Scientist: The target is the bacterial flagellar protein FlgN: MSIFKLDMSLQTVKKAYEKEVVLLEDLCLCLEQERQCLITGQIRDLWPLKDKKEQIYKEIKTQQEIIQRNLEGTEGSLGKGGPGELEPLRKKIRRLSLEIGTRNSENMRIVRDALDFIDGLIGVIASSESEAGAYGKDNQVSSHPRILYKEA

The starting minibinder is: MTKEEIKELFEEAKEELEEASSDDERIALFAAMAKVARALLDSMGPGGDPVEAFEEFEEIRGLLIEFLESKS

Predicted structure:
């Protein structure tokens, strides 16, 4: 492999890493917007955010494929990962990837809490129906949770 | 069980709810739908998309409000 070909491959990898960083940062912003929509009940905004996240993931995969192809082309001329100037970018990508995992888990927990609340409400309704049959009606629905009525 | 199979169970429970003839049956179907929504969330793991499970939650929520309003 000529020195010129190696340099072009490493510049291509560097640009792909830089784009991957930007895409990961955009994804972090999408996850924060998703969190806010889940907390405030802004349901109409969730589907555009889902579409945007899917597009960003697809673009990230494209950059990862570019990196893989161009690092395979070096055949170990500089060792795994290329020159030391790429290490700050790789470290940042690892950090952002962990942050995205954490943020997504937090958003999953918000939905789980909402489902736990619905389970509790169904249980109260079920108990109320059983008591109504035993000694007449005792309506306990006056304490409806705010999440059932809040949308925006 | 796959995500698609879990979503099909949710839709089946919704159809049964439309045909239910007693409140006890409706309450049992609400509970079944909630279990299915939780199963969907659990099936996704840490890389899943919470919006898909949130959609099922919102449907249950709307149906419960409808049920409670019918009792006032």
């Amino acid at each position: 492999m000529s020195i010129f070909k190696l340099d072009m491959s490493l510049q291509t990898v560097k640009k792909a890493y830089e784009k991957e960083v930007v895409l990961l940062e955009d994804l972090c912003l999408c996850l924060e917007q998703e969190r806010q929509c889940l907390i405030t009940g802004q349901i109409r905004d969730l589907w555009p955010l889902k579409d945007k996240k899917e597009q960003i993931y697809k673009e990230i995969k494209t950059q990862q494929e570019i990196i893989q192809r161009n690092l395979e082309g070096t055949e170990g001329s500089l060792g795994k990962g290329g020159p030391g100037e790429l290490e700050p970018l790789r470290k940042k990508i690892r950090r952002l990837s962990l942050e995205i995992g954490t943020r997504n888990s937090e958003n999953m927990r918000i939905v789980r809490d909402a489902l736990d609340f619905i389970d509790g409400l169904i249980g109260v309704i079920a108990s109320s129906e059983s008591e109504a049959g035993a000694y007449g009606k005792d309506n306990q629905v006056s304490s409806h949770p705010r999440i059932l009525y809040k949308e925006a | 069980m796959t995500k698609e199979e879990i979503k099909e169970l949710f839709e089946e429970a919704k159809e049964e709810l439309e045909e239910a003839s007693s409140d006890d049956e409706r309450i049992a179907l609400f509970a079944a739908m909630a279990k299915v929504a939780r199963a969907l969330l659990d099936s996704m793991g840490p890389g899943g998309d919470p919006v898909e499970a949130f959609e099922e939650f919102e449907e249950i929520r709307g149906l419960l409000i409808e049920f409670l309003e019918s009792k006032s």

Every structure and binding outcome here is computed rather than measured.

Could changing the binder's isoleucine 27 to valine and arginine 61 to tyrosine cost it some grip?

Colleague: No, the predicted grip stays about the same. The shorter Val27 keeps target Ala126 but gives up Ile125 and Glu129. Tyr61 lies against target Phe117 and Ile118, where arginine only grazed Ile118. Gain and loss may cancel, and the starting design remains the current lead.

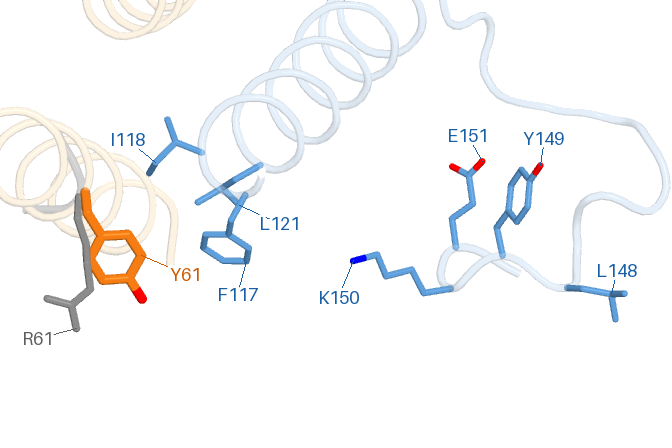
Arginine 61 to tyrosine near target Phe117 and Ile118, with the old side chain gray, the new one orange and target residues blue. Dashes in these pictures mark polar contacts in a single prediction; some don't hold up in repeat predictions, and the text doesn't count them.

Scientist: Verdict on glycine 47 to asparagine with phenylalanine 57 to alanine?

Colleague: Beneficial, by prediction. Phe57 touched target Ala114, Leu115 and Ile118, while alanine keeps only Leu115. However, binder Arg38, Glu52 and Ile60 now meet target Leu115, Trp47 and Ile118, respectively, so removing the ring may let the helices settle better. Position 47 only brushes target Asn104 either way, but neither change is tested alone. Both go into the current lead.

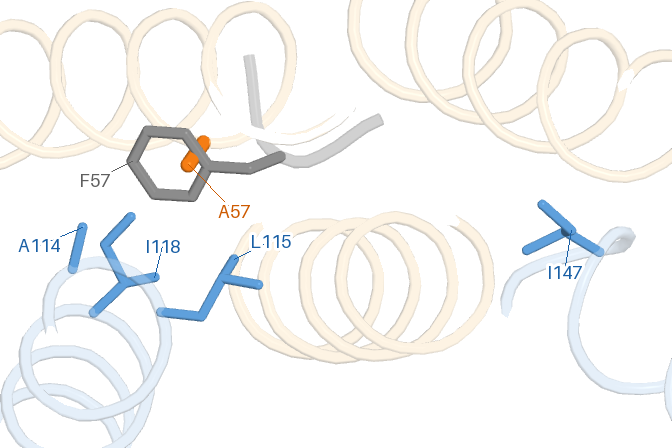
Phenylalanine 57 to alanine beside target Ala114, Leu115 and Ile118.

Scientist: If we change aspartate 23 to tyrosine and arginine 38 to valine, does the binder hold on any differently?

Colleague: Yes, it is predicted to hold far less well. Arg38 formed salt bridges with target Asp116 and Asp119 and leaned on Leu115. Neither new residue makes lasting contact, and the binder shifts. Losing those bridges probably outweighs any relief from removing Asp23's negative charge near target Glu129.

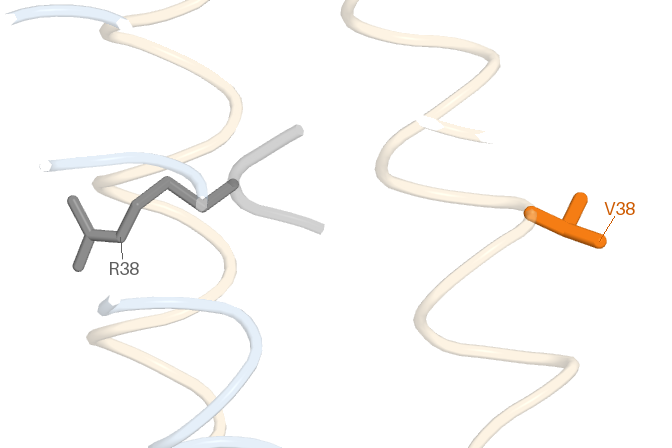
Arginine 38 to valine, with the old binder laid onto the new pose and no target residue near enough to draw.

Scientist: Could methionine 44 to histidine with valine 51 to glutamine weaken the grip?

Colleague: Yes, the modelled grip loosens greatly, and no reliable binding arrangement emerges. Met44 rested on target Met108, and Val51 on target Leu46, Trp47 and Lys50. Histidine and glutamine may be too polar or the wrong shape for these largely greasy surfaces.

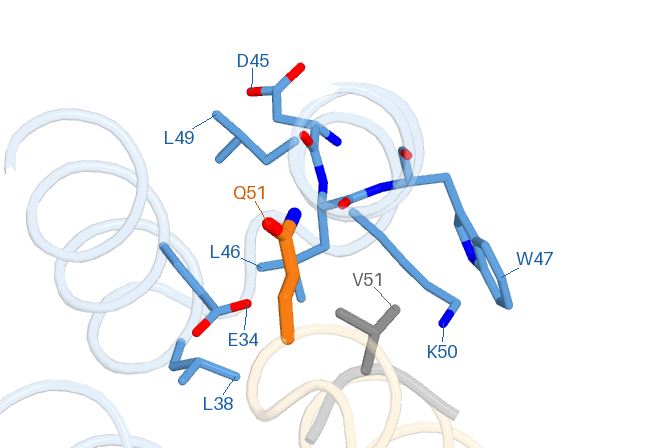
Valine 51 to glutamine, overlaid on the earlier pose near target Leu46, Trp47 and Lys50.

Scientist: Verdict on isoleucine 27 to arginine with leucine 41 to isoleucine?

Colleague: Detrimental, as computed. Arg27 keeps only target Ile125 and forms no salt bridge with nearby Glu129. Ile41 retains target Met108 and Arg112 but loses Val111, and binder Met44 comes off Met108. Isoleucine branches closer to the backbone than leucine, which may spoil the fit, though either change could be responsible.

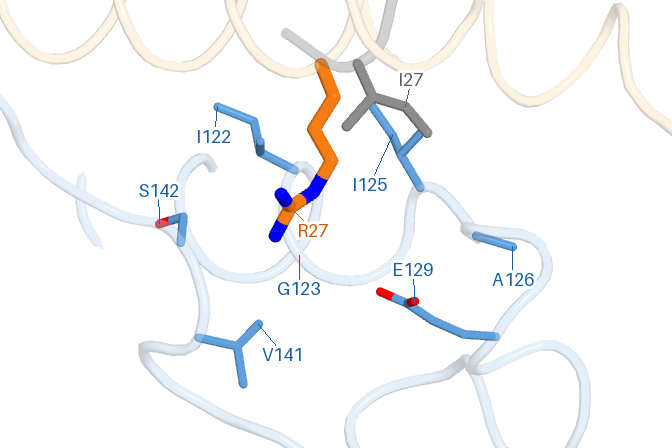
Isoleucine 27 to arginine near target Ile125, Ala126 and Glu129.

Scientist: With valine 51 to threonine and glutamate 55 to serine, does the binder hold on differently?

Colleague: Yes, it is predicted to hold on better. Threonine, shaped like valine but carrying a hydroxyl, stays against target Leu46 and Trp47 and leaves Lys50. Glu55 rested on target Trp47, whereas serine only skims it and Ile43. These contacts don't explain the gain. Both changes join the current lead.

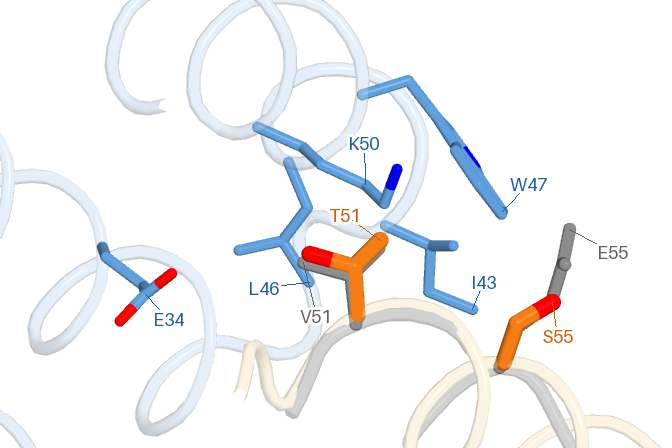
Valine 51 to threonine and glutamate 55 to serine near target Ile43, Leu46, Trp47 and Lys50.

Scientist: Could arginine 38 to serine with proline 50 to isoleucine cost some grip?

Colleague: Yes, the predicted grip loosens sharply, leaving the binder's placement uncertain. Serine has neither the charge nor the reach to replace Arg38's bridges to target Asp116 and Asp119. Pro50 sat against target Glu34 and Met108 at the start of the binder's third helix, where its rigid ring may also matter.

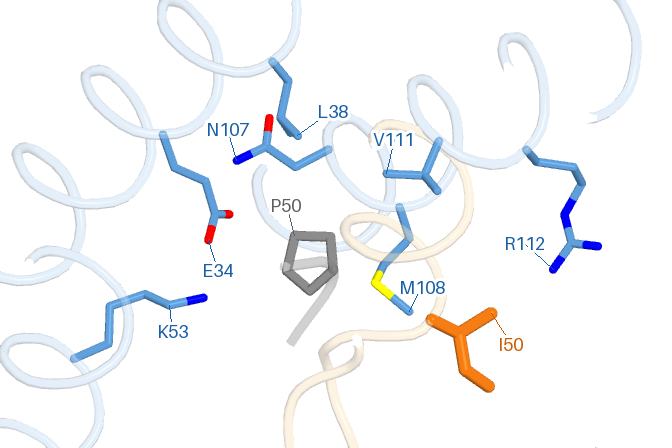
Proline 50 to isoleucine, overlaid on the earlier pose near target Glu34 and Met108.

Scientist: Verdict on alanine 37 to tyrosine with lysine 71 to glutamine?

Colleague: Strongly detrimental in the prediction. Tyr37 presses on target Leu115, which alanine hardly reached, while position 71 just grazes target Glu129 either way. Other contacts appear too, so the contacts don't explain the drop. Perhaps the ring is too bulky for this spot.

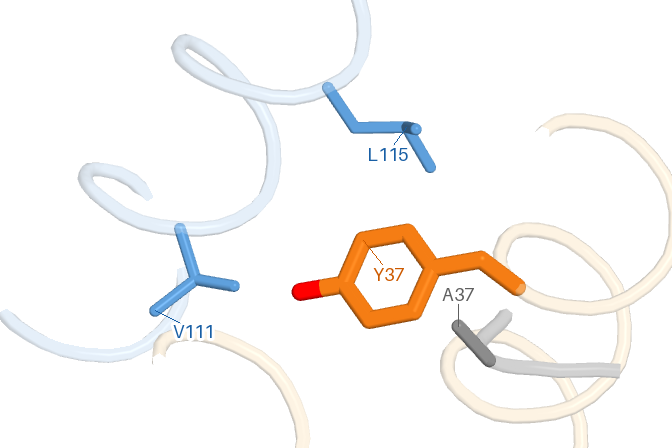
Alanine 37 to tyrosine beside target Val111 and Leu115.

Scientist: If we change glutamate 16 to tyrosine and proline 46 to threonine, is the hold any different?

Colleague: Yes, the expected hold is far weaker, with no dependable pose. In the current lead, Glu16 pairs with target Lys150, and Pro46 makes a backbone hydrogen bond with target Asn104. Tyrosine removes the charge, and threonine may loosen the loop that presents that backbone.

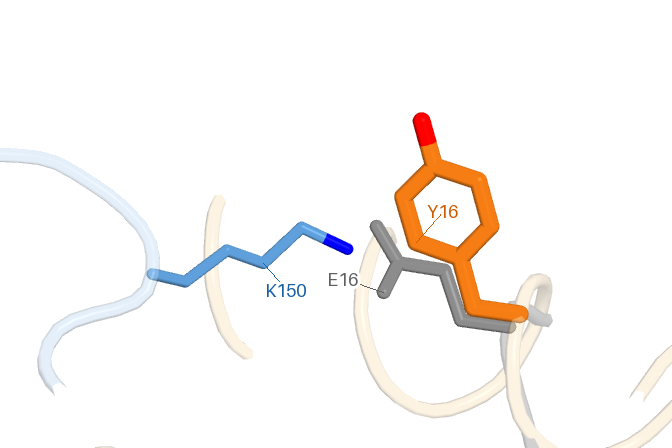
Glutamate 16 to tyrosine, overlaid on the earlier pose near target Lys150.

Scientist: Could aspartate 49 to asparagine with alanine 57 to serine loosen the grip?

Colleague: Yes, severely, and the prediction cannot place the binder with confidence. Asp49 lay along target Lys50 and formed a salt bridge with Lys53, which neutral asparagine cannot do. Serine puts a hydroxyl where Ala57 met the greasy target Leu115. Either could be costly despite the small differences in size.

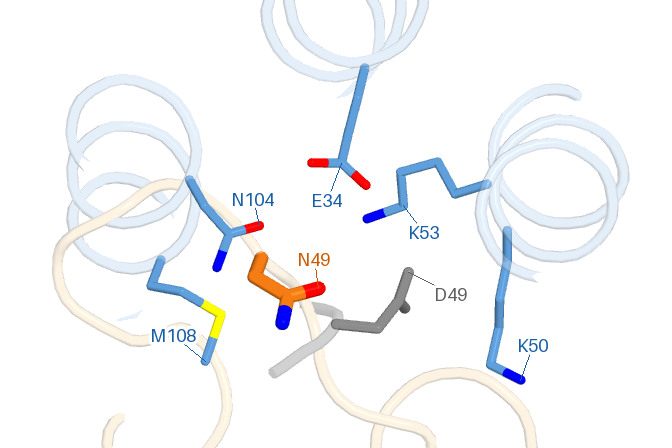
Aspartate 49 to asparagine, overlaid on the earlier pose near target Glu34, Lys50 and Lys53.

Scientist: Verdict on leucine 9 to methionine with alanine 28 to proline?

Colleague: Neutral, as modelled. Neither position touches the target consistently, before or after. Proline often disrupts helices, but seems tolerated this early in the binder's second helix. The current lead stays as it is.

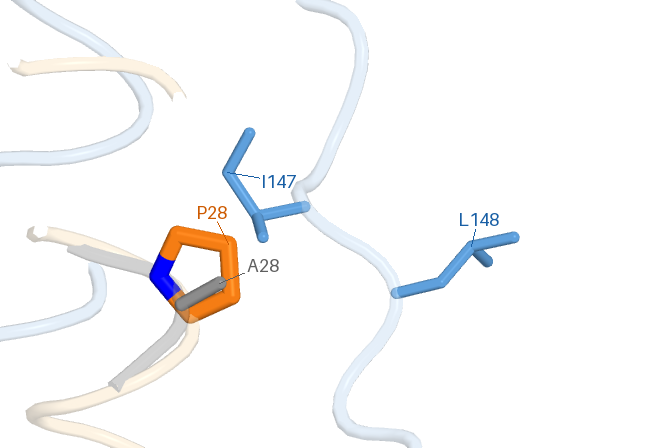
Alanine 28 to proline, shown with target Ile147 and Leu148.

Scientist: Does a candidate with threonine 51 to methionine and phenylalanine 54 to valine hold on differently?

Colleague: Yes, it loses much of its predicted hold and has no trustworthy pose. Phe54 nestled among target Leu38, Gly41, Ile43, Leu46 and Val111, and valine is probably too small to fill that hydrophobic pocket. Methionine may also be too long for Thr51's place against target Leu46 and Trp47.

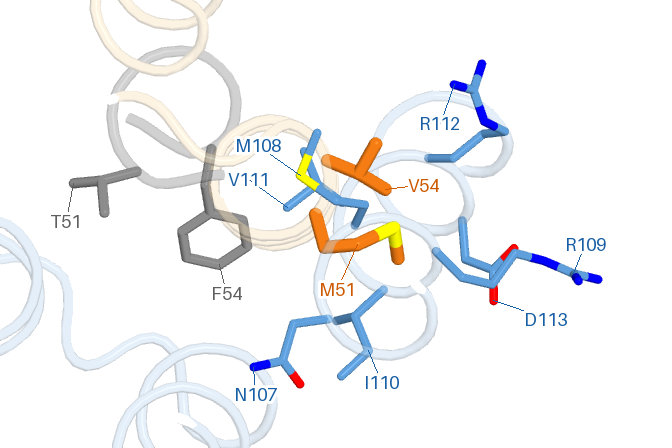
Phenylalanine 54 to valine and threonine 51 to methionine, overlaid on the earlier pose with target Asn107, Met108 and Val111.

Scientist: Could aspartate 23 to histidine with lysine 35 to leucine cost the binder some grip?

Colleague: Yes, the computed grip is much looser, and no convincing complex forms. Asp23 sat near the like-charged target Glu129, and Lys35 scarcely reached target Leu148, so the old contacts don't account for so large a loss.

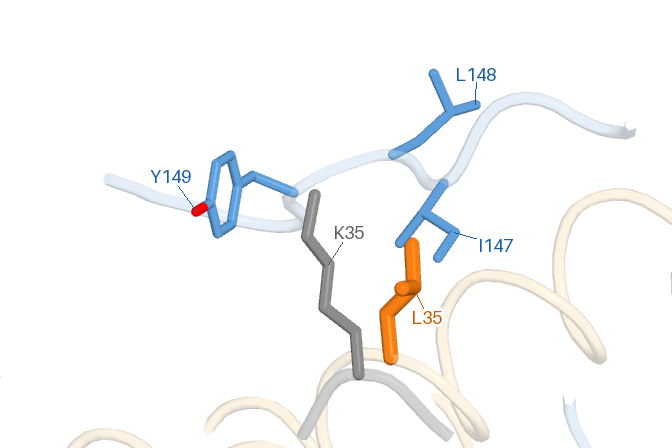
Lysine 35 to leucine, overlaid on the earlier pose near target Ile147, Leu148 and Tyr149.

Scientist: Verdict on alanine 31 to isoleucine with arginine 38 to glutamate?

Colleague: Predicted to be very detrimental. Ile31 makes fuller contact with target Ile122 than alanine did, and Glu38 pairs with target Arg112. But the bridges to target Asp116 and Asp119 vanish, along with the Leu115 contact, and the binder moves. Every candidate replacing Arg38 fares far worse, suggesting that this acidic pair needs a positive partner, although each carries a second change.

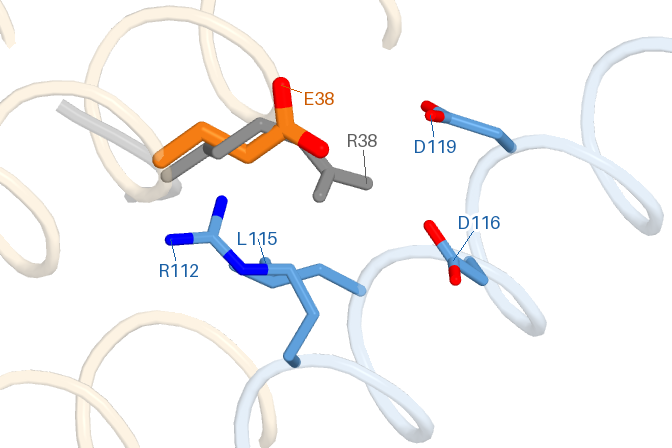
Arginine 38 to glutamate near target Arg112, Leu115, Asp116 and Asp119.

Scientist: If we change alanine 31 to valine and proline 50 to leucine, does the hold differ?

Colleague: Yes, it is predicted to weaken. Val31, like alanine, merely brushes target Ile122. Leu50 adds target Leu38, Asn107 and Val111 to proline's contacts, but binder Gly48 loses its backbone hydrogen bond with target Asn104, and binder Asp49 its bridge to target Lys53. The extra packing seems to come at the expense of the neighboring loop's alignment.

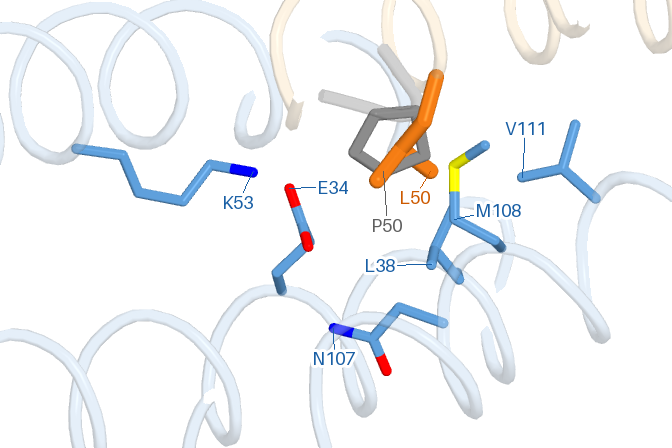
Proline 50 to leucine among target Glu34, Leu38, Asn107, Met108 and Val111.

Scientist: Could isoleucine 27 to leucine with serine 55 to glutamate weaken the grip?

Colleague: No, the modelled grip stays much as before. Leu27 keeps target Ile125 and Ala126 but loses Glu129. The restored Glu55 rests on target Ile43 and Trp47 and hydrogen bonds to the latter. This hints that serine is not essential to the earlier gain, though Leu27 could mask a difference. Neither change is kept.

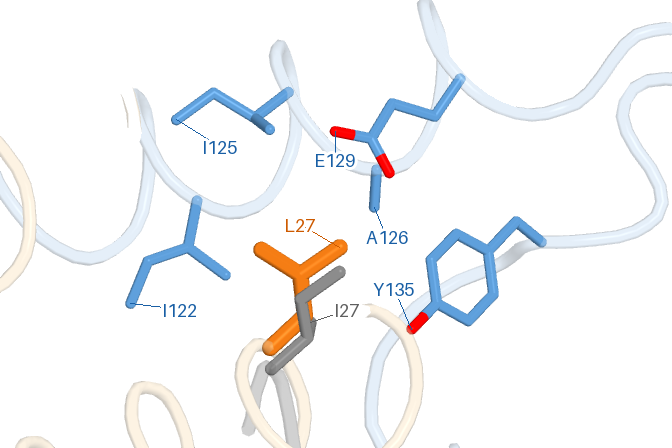
Isoleucine 27 to leucine beside target Ile125, Ala126 and Glu129.

Scientist: Verdict on aspartate 49 to valine with proline 50 to isoleucine?

Colleague: Detrimental, according to the prediction. Val49 gives up target Lys50 and Lys53. Ile50 gains target Leu38 and Asn107, but binder Pro46 and Gly48 both lose their backbone hydrogen bonds with target Asn104. A new salt bridge from binder Glu52 to target Lys50 apparently cannot compensate. As with leucine, more packing at position 50 accompanies a less well anchored loop.

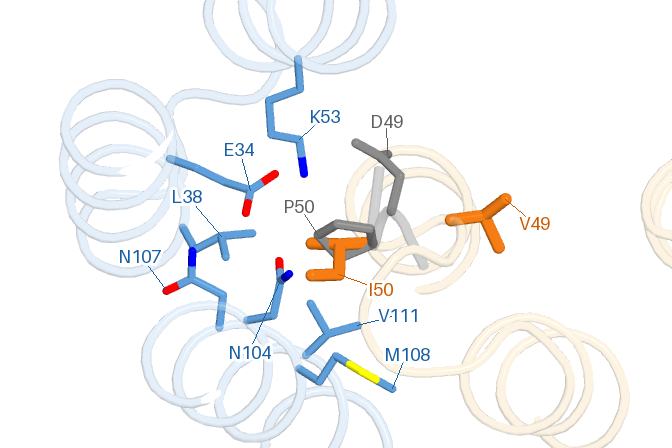
Proline 50 to isoleucine and aspartate 49 to valine near target Glu34, Lys53, Asn104 and Met108.

Scientist: With alanine 57 to glycine and arginine 61 to serine, does the binder hold on any differently?

Colleague: Yes, its predicted hold falls steeply. Ala57 touched target Leu115 and Arg61 lay against target Phe117, and neither replacement keeps a stable contact. The pose shifts, and binder Glu52 and Phe67 come away from target Trp47 and Ile125, respectively. The smaller residues probably leave too little support, and glycine may also destabilize the helix.

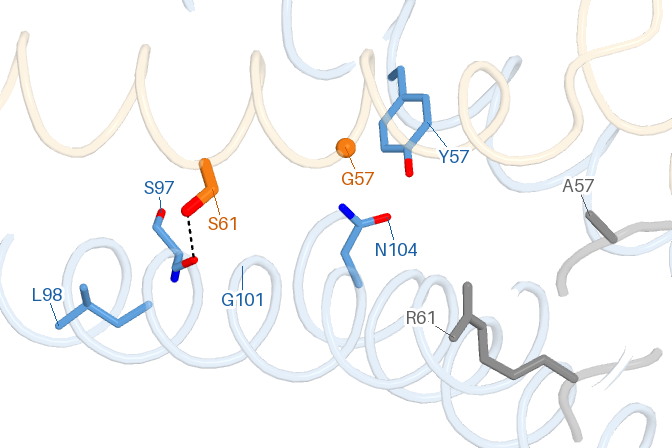
Arginine 61 to serine and alanine 57 to glycine, with the old binder laid onto the new pose near target Tyr57, Leu98 and Asn104.

Scientist: Which design comes out best overall?

Colleague: The one combining glycine 47 to asparagine, valine 51 to threonine, glutamate 55 to serine and phenylalanine 57 to alanine. It is predicted to bind far better than the start, with a confidently modelled interface.

Its sequence is: MTKEEIKELFEEAKEELEEASSDDERIALFAAMAKVARALLDSMGPNGDPTEAFSEAEEIRGLLIEFLESKS

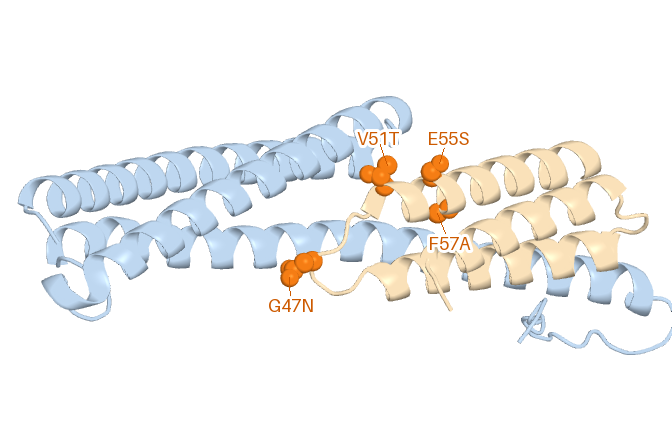
The whole final complex, with the target pale blue, the binder pale orange and side chains differing from the start as orange spheres.

Scientist: So what does FlgN want from a binder?

Colleague: Because the changes come in pairs, individual roles are inferences. The predictions favor a hydrophobic face with a large ring at binder position 54, filling the pocket around target Leu38, Ile43, Leu46 and Val111. Binder Leu41 and Met44 cover target Met108, while binder Phe30, Ile60, Leu64, Phe67 and Leu68 follow the target's greasy stripe from Ile118 to Ile125. Binder position 27 accepts isoleucine, leucine or valine.

Around that face, they favor a long positive side chain at binder position 38 for target Asp116 and Asp119, and acids at 16, 42 and 49 for target Lys150, Arg112 and Lys53, respectively. They also favor keeping binder Pro46 and Pro50, which probably shape the loop that meets target Asn104.

Elsewhere on the binder, the predictions prefer compact residues: alanine at 37 and 57, and threonine or valine at 51. They argue against replacing Arg38, shrinking Phe54, lengthening position 51, putting glycine or serine at 57, or trading the loop's polar contacts for extra bulk at 50.